Our target is a META domain-containing protein from Corynebacterium, or possibly one domain of it. The site we are looking at consists mainly of a long loop and a neighbouring helix.

The target sequence is: MSDTSPDSPTDSPTDFTGTWVDPDGKGYLSFDGDGGITGSDACNGITTTYSVDGTTATVEPFPTTMMACGDGWSQWLLGVSTVELGDGALTVLGRDGEELGTLVPGSEPGDKPE

The binder, an antibody Fv, starts as: VH: QVQLVQSGAEVKKPGSSVKVSCKASGDTFNNYIYSWVRQAPGQGLEWMGGILPIYDVTNYAPKFQDTVTITADKSTNTVYMEMRSLRSEDTAVYYCASLSSSSDRKNALDPWGQGTLVTVSS VL: QSALTQPASVSGSPGQSITISCTGTSSDVDLLDFVSWYQQHPGKAPKLMIFDDSKRPSGVSNRFSGSKSGNTASLTISGLQVEDEADYYCSSLDFNNSETVFGGGTKLTVL

Computed backbone of the complex, before any changes:
């Protein structure tokens, strides 16, 4: 018996915690595991909070500079309202429940876009 | 190219609300970011907030965030600015202006609407 | 209250060059991401003259140029014409409050 580390803080290793990247752009969201989100649509910064209900996380509305950019711009991330965890990916939904895009796991936190 | 046409002048009493419209011409309404900017008589320009209609994303200057609501109606290509609890110092010309969300122009409000005078007096 | 400082007025004679400055008012306001300049004649809506520090929209005379150094942006108008008499506003992004800000405006008089 060598369990000195309770599993309650990570009893859901497929939870929202971590960095989730747009495979078709440079946008990302990083969930800190404690209700915080940082990220970027690759043009505008994102800082907000989330709350979890089952496999759904609700993202609080957040202010943004609303800049327009070119290549690699994941503009749809600005519309995030909820995310659904399934099959190792996040389905990102807008305010009307419409699917905006998909985020997939990135590397550890040091793998964020520059 | 988009053109912005705003609703006509309004005269309001203190404590009431006003809703100004800004109709965009063209079939690319969702590809634009729209801002509201006001200018009190003899004063400078003051950014109030903006909207990206395609995702219904809004942002407000802190000064206006409790009294202003910006909305869009995609079916009519129209953006609205509603200001509540009007005071006499809210007398100003209110402009809408746009920025193409598909261009690489980060801070470039062009074009502007013609402006809507809102007068708040007893 | 403007986070960007412009001189209240500047003047010049036809044919001369003039420069209007725009300076961030605190270290917490990073003036200098994507400065734009607007011209406004009396009774008219503002018109975009310069965007993203130094770029001109199609249809704007090359007599208008923008530049930025440190926390100060400048609009230069060469070959000054009577029609250039107007108010000029700078604008920048304020990343701390996620908003767009305008300078207080500069009245240009052509003498």
């Amino acid at each position: 018996m060598s369990d000195t580390s309770p599993d309650s803080p990570t009893d859901s290793p497929t939870d929202f915690t971590g960095t989730w990247v747009d495979p078709d752009g440079k946008g990302y969201l990083s969930f800190d595991g404690d209700g915080g989100i940082t990220g970027s649509d690759a043009c505008n910064g994102i800082t907000t909070t989330y709350s979890v209900d089952g496999t759904t996380a609700t993202v609080e509305p957040f202010p943004t500079t609303m800049m327009a950019c070119g290549d690699g711009w994941s503009q749809w991330l600005l519309g995030v309202s909820t995310v659904e965890l399934g099959d190792g990916a996040l389905t990102v939904l807008g305010r009307d429940g419409e699917e905006l895009g998909t985020l997939v796991p990135g590397s550890e936190p040091g793998d964020k876009p520059e | 190219q988009v053109q912005l046409v705003q609703s006509g002048a309004e005269v309001k009493k203190p404590g009431s609300s006003v809703k100004v419209s800004c109709k965009a011409s063209g079939d690319t309404f969702n590809n634009y970011i729209y801002s509201w900017v006001r200018q009190a008589p003899g004063q400078g320009l003051e950014w109030m907030g903006g909207i990206l209609p395609i995702y219904d994303v809004t942002n407000y200057a802190p000064k206006f965030q409790d009294t202003v609501t910006i909305t869009a109606d995609k079916s009519t290509n129209t953006v609205y600015m509603e200001m509540r609890s009007l005071r006499s110092e809210d007398t100003a010309v209110y402009y809408c202006a746009s920025l193409s969300s598909s261009s690489d122009r980060k801070n470039a409000l062009d074009p502007w609407g013609q402006g809507t005078l809102v007068t708040v007096s007893s | 209250q403007s986070a960007l400082t412009q001189p209240a007025s500047v003047s010049g004679s036809p044919g001369q060059s003039i420069t209007i400055s725009c300076t961030g008012t605190s270290s917490d306001v990073d003036l200098l991401d994507f400065v734009s300049w607007y011209q406004q004649h009396p009774g008219k809506a503002p018109k975009l003259m310069i965007f993203d520090d130094s770029k001109r929209p199609s249809g704007v005379s090359n007599r208008f140029s923008g530049s930025k150094s440190g926390n100060t942006a400048s609009l230069t108008i060469s070959g000054l014409q009577v029609e250039d008499e107007a108010d000029y506003y700078c604008s920048s992004l304020d990343f701390n409050n996620s908003e767009t800000v305008f300078g207080g405006g500069t009245k240009l008089t052509v003498l």

Binder residues carry H: or L: for the heavy or light chain and are numbered sequentially along each; residues without a prefix are the target's. Every structure and every effect on binding here is computed, not measured. We compare each design with the best so far, which we call the reference.

We begin with H:Tyr55→Asn in CDR-H2, where the tyrosine rests against Gln75, Trp76 and Leu100. This design is predicted to bind more weakly. Asparagine hydrogen-bonds to the Gln75 backbone and touches Gly79, but gives up Trp76 and Leu100. Elsewhere, H:Ile33 gains Trp73, H:Ile54 gains Gln75 and H:Asn59 loses Pro63. The new contacts probably cannot replace the ring's broad packing.

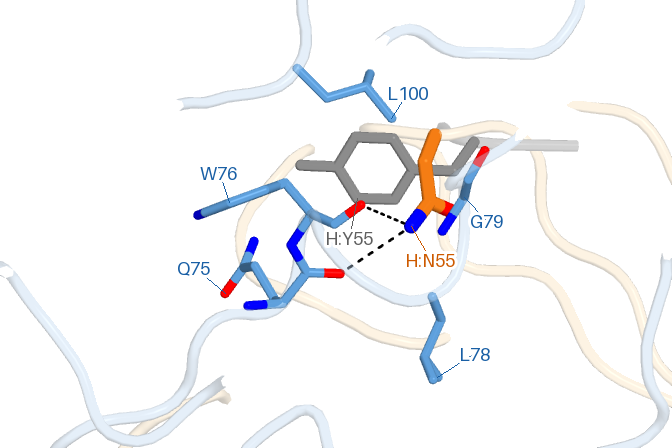
H:Tyr55→Asn, with the old side chain in gray, the new one in orange, and target residues including Gln75, Trp76 and Leu100 in blue. Each close-up shows one of several predicted models, with close polar atoms joined by dashes; some don't hold up in repeat predictions, and the text doesn't count them.

Over in CDR-L3 we have L:Ser98→Leu, at a serine that touches Pro63 and Thr64. Predicted affinity increases. Leucine meets the same residues, although H:Asn59 loses its contact with Pro63. A larger nonpolar side chain likely covers the proline ring better. This design becomes the reference.

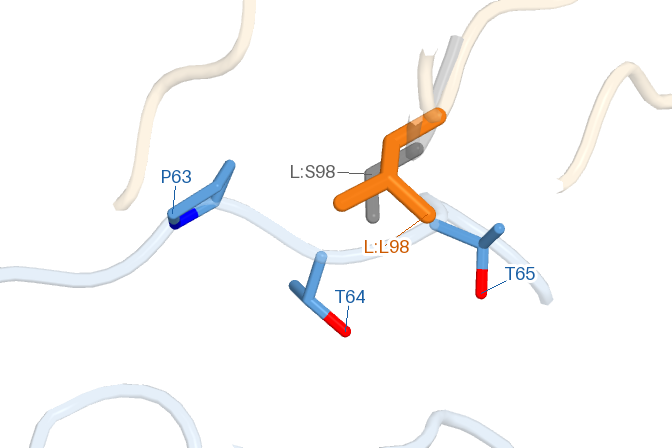
L:Ser98→Leu beside the target's Pro63, Thr64 and Thr65.

H:Leu52→Val shortens a CDR-H2 side chain that leans on Gln75. Predicted binding is essentially unchanged. Valine contacts Met66 instead, so one modest contact seems to be traded for another. We keep the leucine.

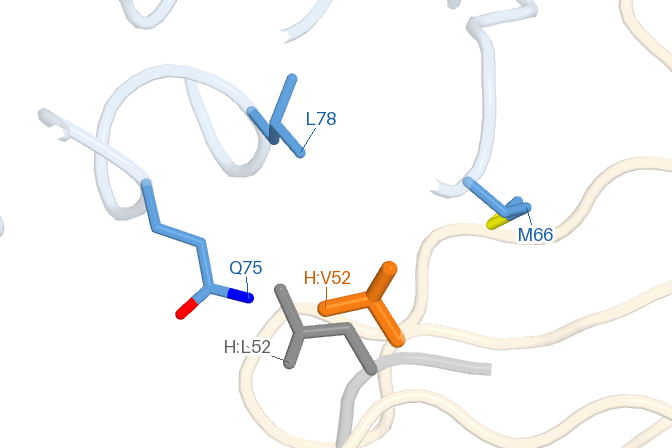
H:Leu52→Val among the target's Met66, Gln75 and Leu78.

At the same position, H:Leu52→Asn puts an amide where leucine meets Gln75. The result is a large predicted loss. Asparagine still touches Gln75 and even hydrogen-bonds to it. With nonpolar Met66 and Leu78 nearby, that bond may not repay the cost of stripping water from the amide.

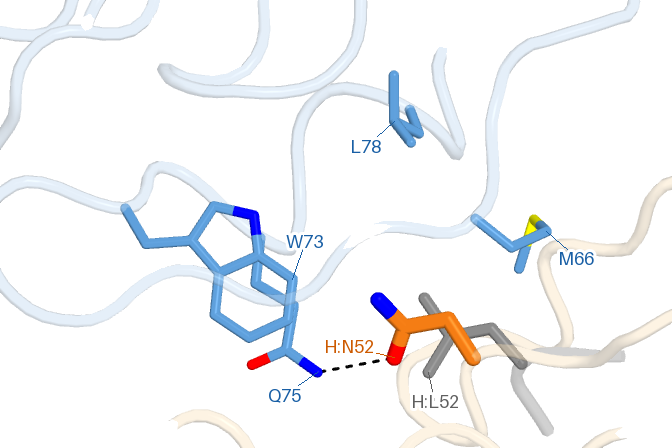
H:Leu52→Asn with the target's Met66, Trp73, Gln75 and Leu78.

Turning to CDR-H3, H:Lys106→Arg replaces a lysine lying along Met67 and Cys69. Predicted affinity stays about level. Arginine keeps those contacts, and its backbone hydrogen-bonds to that of Ala68. Either long, positive side chain appears to serve, and the lysine stays.

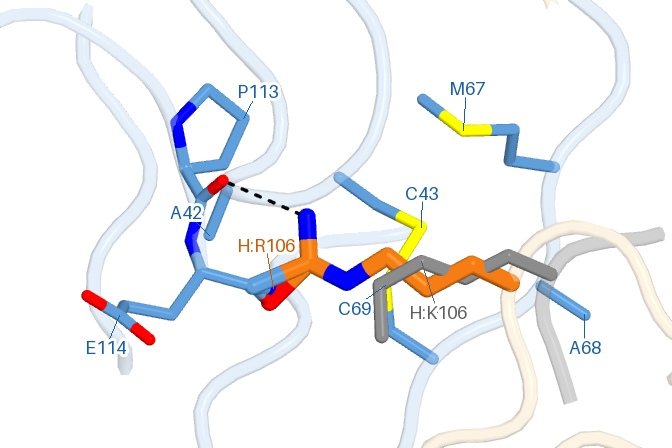
H:Lys106→Arg alongside the target's Met67, Ala68 and Cys69.

Now take H:Tyr55→Arg, which replaces the ring that sits against Gln75, Trp76 and Leu100. It is predicted to impair binding severely. Arginine still reaches Trp76 and Leu100 but loses Gln75. A flexible, charged chain is probably a poor substitute for a ring on this largely nonpolar patch, particularly with the target's Arg95 close by.

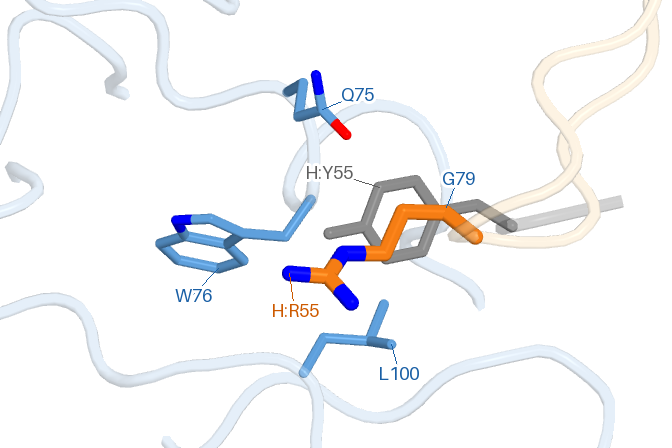
H:Tyr55→Arg near the target's Gln75, Trp76 and Leu100.

A little further along CDR-H2 comes H:Val57→Tyr, where the valine contacts Leu78. This design is predicted to bind more tightly. Tyrosine keeps Leu78, extends to Thr64 and Met66, and hydrogen-bonds to the backbone of Phe62 and Thr64, while H:Asn59 regains Pro63. The likely advantage is that the ring spans helix and loop while its hydroxyl finds polar partners. The reference now carries both H:Tyr57 and L:Leu98.

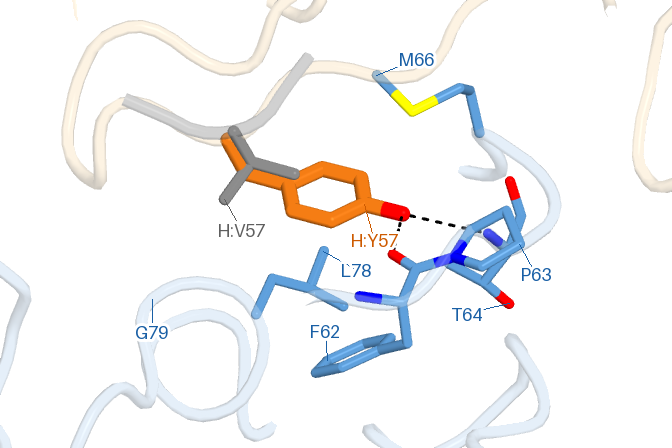
H:Val57→Tyr with the target's Phe62, Thr64, Met66 and Leu78.

On this new background we revisit H:Tyr55→Asn, again taking the ring away from Gln75, Trp76 and Leu100. Predicted affinity decreases sharply. As before, asparagine bonds to the Gln75 backbone and touches Gly79, and this time H:Ile33 picks up Met67. The tyrosine at H:57 apparently cannot stand in for the one at H:55.

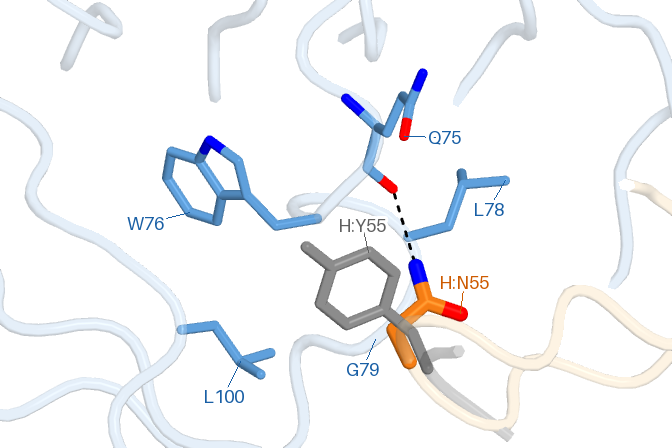
H:Tyr55→Asn with the target's Gln75, Trp76, Gly79 and Leu100.

Back in CDR-L3, L:Phe95→Ala swaps a ring lying against Thr65 and Met67 for a methyl group. The design is predicted to bind much more weakly. Alanine makes no consistent contact with the target, presumably because it is too short to reach the loop.

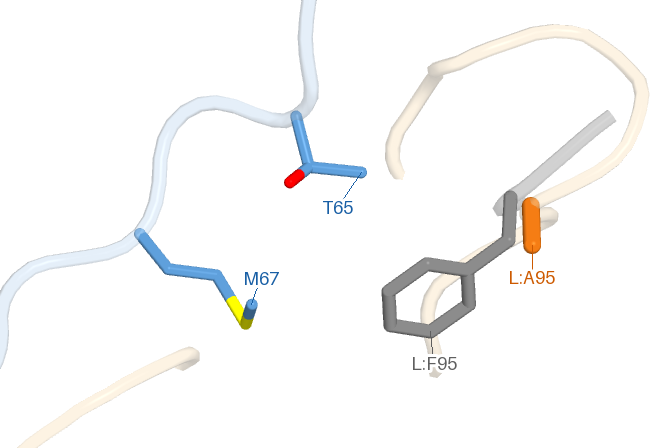
L:Phe95→Ala opposite the target's Thr65 and Met67.

What about L:Phe95→Met, with a flexible nonpolar chain in place of the ring on Thr65 and Met67? We get a predicted loss, though a smaller one than with alanine. Methionine holds on to Thr65 but not Met67. Together, these designs suggest that length recovers part of the packing, and that the ring's breadth and rigidity supply the rest.

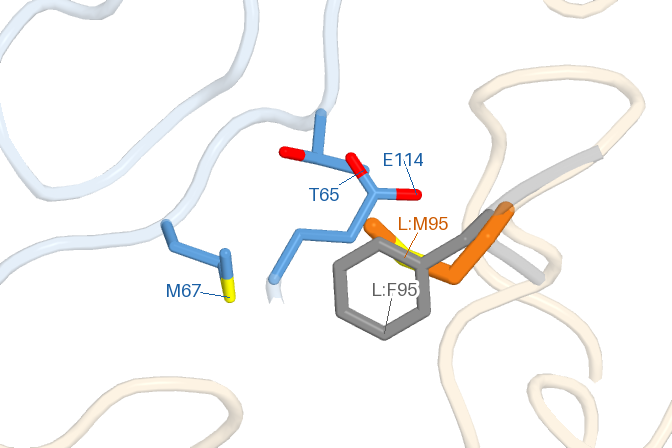
L:Phe95→Met with the target's Thr65, Met67 and Glu114.

H:Gly50→Leu adds a side chain in CDR-H2, where glycine only grazes Met66. Predicted affinity falls steeply. The binder can no longer be placed on the target with confidence, so we have no new contacts to read. One plausible explanation is that leucine takes space needed by Met66 or by neighbouring binder residues.

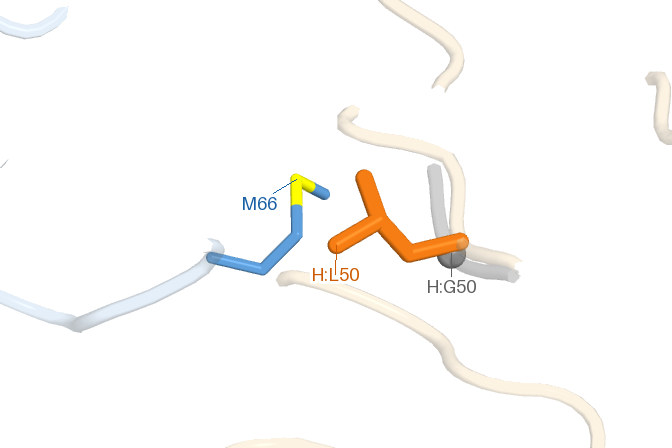
H:Gly50→Leu laid onto the reference pose, next to the target's Met66.

With H:Leu52→Thr, a small, branched side chain bearing a hydroxyl replaces the leucine on Gln75. There is no appreciable change in predicted binding. Threonine only brushes Met66 and Gln75, while H:Lys106 gains a backbone hydrogen bond to Ala68. Close packing here seems dispensable, which points to the amide itself as asparagine's problem. The reference retains leucine.

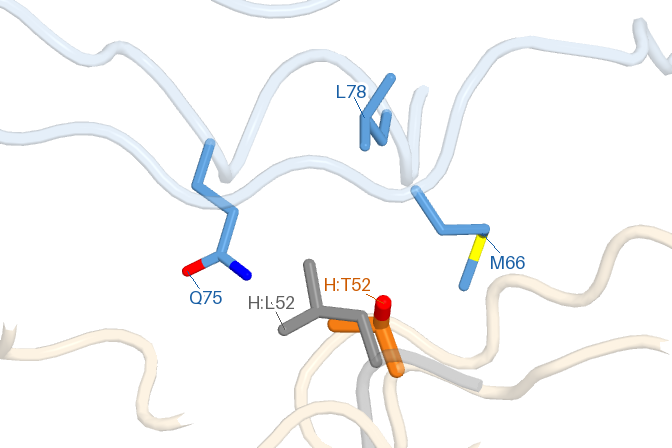
H:Leu52→Thr among the target's Met66, Gln75 and Leu78.

H:Gly50→Val puts a shorter side chain than leucine at the glycine that skims Met66. This is predicted to impair binding greatly. Again no reliable arrangement of the complex emerges. It may be that even valine is too bulky, or that the backbone here depends on glycine's flexibility.

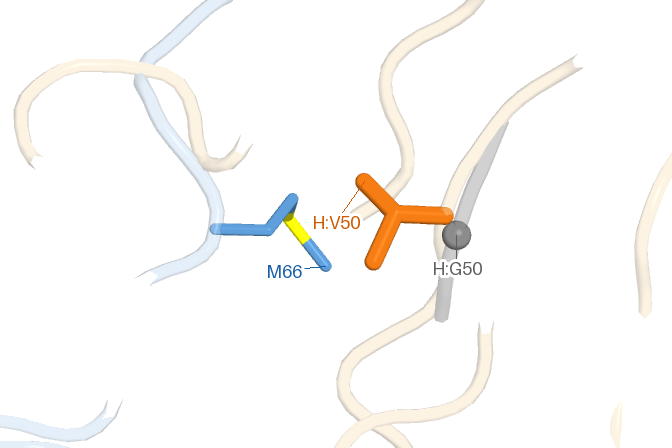
H:Gly50→Val superimposed on the reference pose, with the target's Met66.

In CDR-H3, H:Ser101→Leu changes a serine that sits against Trp73. The predicted loss is large. The modelled complex is too uncertain to assign contacts, but leucine may simply overfill the space beside the tryptophan.

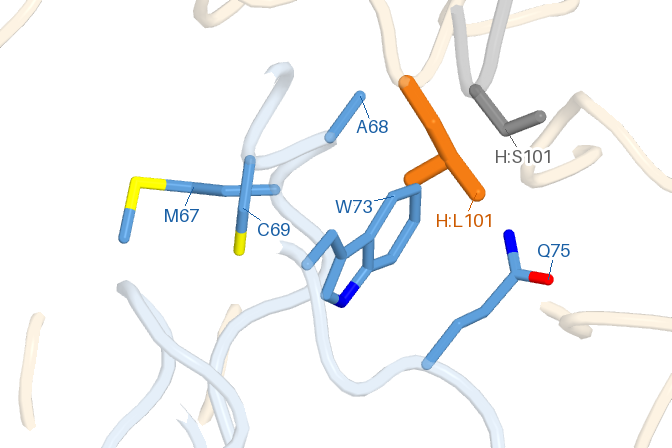
H:Ser101→Leu laid onto the reference pose, near the target's Ala68, Cys69, Trp73 and Gln75.

H:Ser101→Thr adds a methyl group to that same serine on Trp73. Here we see a predicted gain. Threonine stays against Trp73, H:Asp104 now contacts Cys69 and Gly70, and H:Lys106 forms a backbone hydrogen bond with Ala68. A small branch probably fits where leucine cannot, and may settle CDR-H3 against the target's loop. We keep this mutation.

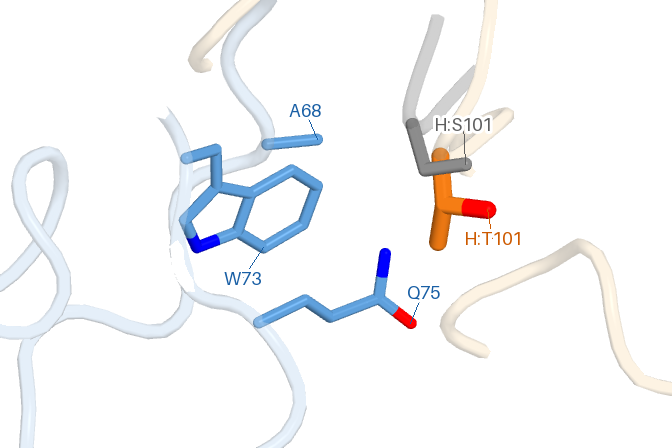
H:Ser101→Thr with the target's Ala68, Trp73 and Gln75.

That makes our best design L:Ser98→Leu + H:Val57→Tyr + H:Ser101→Thr. It is predicted to bind far more tightly than the starting antibody, and its interface is modelled with confidence.

Its sequence is: VH: QVQLVQSGAEVKKPGSSVKVSCKASGDTFNNYIYSWVRQAPGQGLEWMGGILPIYDYTNYAPKFQDTVTITADKSTNTVYMEMRSLRSEDTAVYYCASLSTSSDRKNALDPWGQGTLVTVSS VL: QSALTQPASVSGSPGQSITISCTGTSSDVDLLDFVSWYQQHPGKAPKLMIFDDSKRPSGVSNRFSGSKSGNTASLTISGLQVEDEADYYCSSLDFNNLETVFGGGTKLTVL

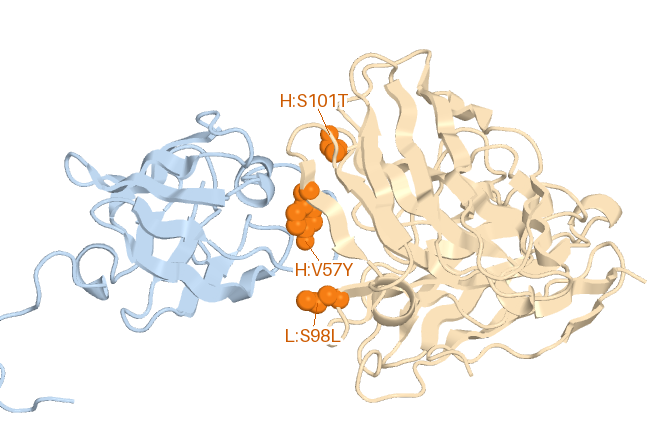
The whole final complex, with the target in pale blue, the binder in pale orange and the side chains that differ from the start as orange spheres.

So what does this target want from a binder? The predictions favor aromatic rings at the main packing sites: H:Tyr55 on Gln75, Trp76 and Leu100, H:Tyr57 bridging Leu78 and the loop backbone, and L:Phe95 on Thr65. They also favor nonpolar leucine at L:98 over Pro63, and compact threonine at H:101 against Trp73. Along Met67 and Cys69, lysine and arginine do about equally well at H:106, while H:52 accepts leucine, valine or threonine.

The predictions argue against giving up the rings at H:55 and L:95, placing asparagine at H:52, or putting bulky side chains at H:101 or at H:50, which is best left as glycine. A new hydrogen bond alone is no guarantee of a predicted gain on this surface. The favored mutations keep the contacts their position already makes and add size where there appears to be room.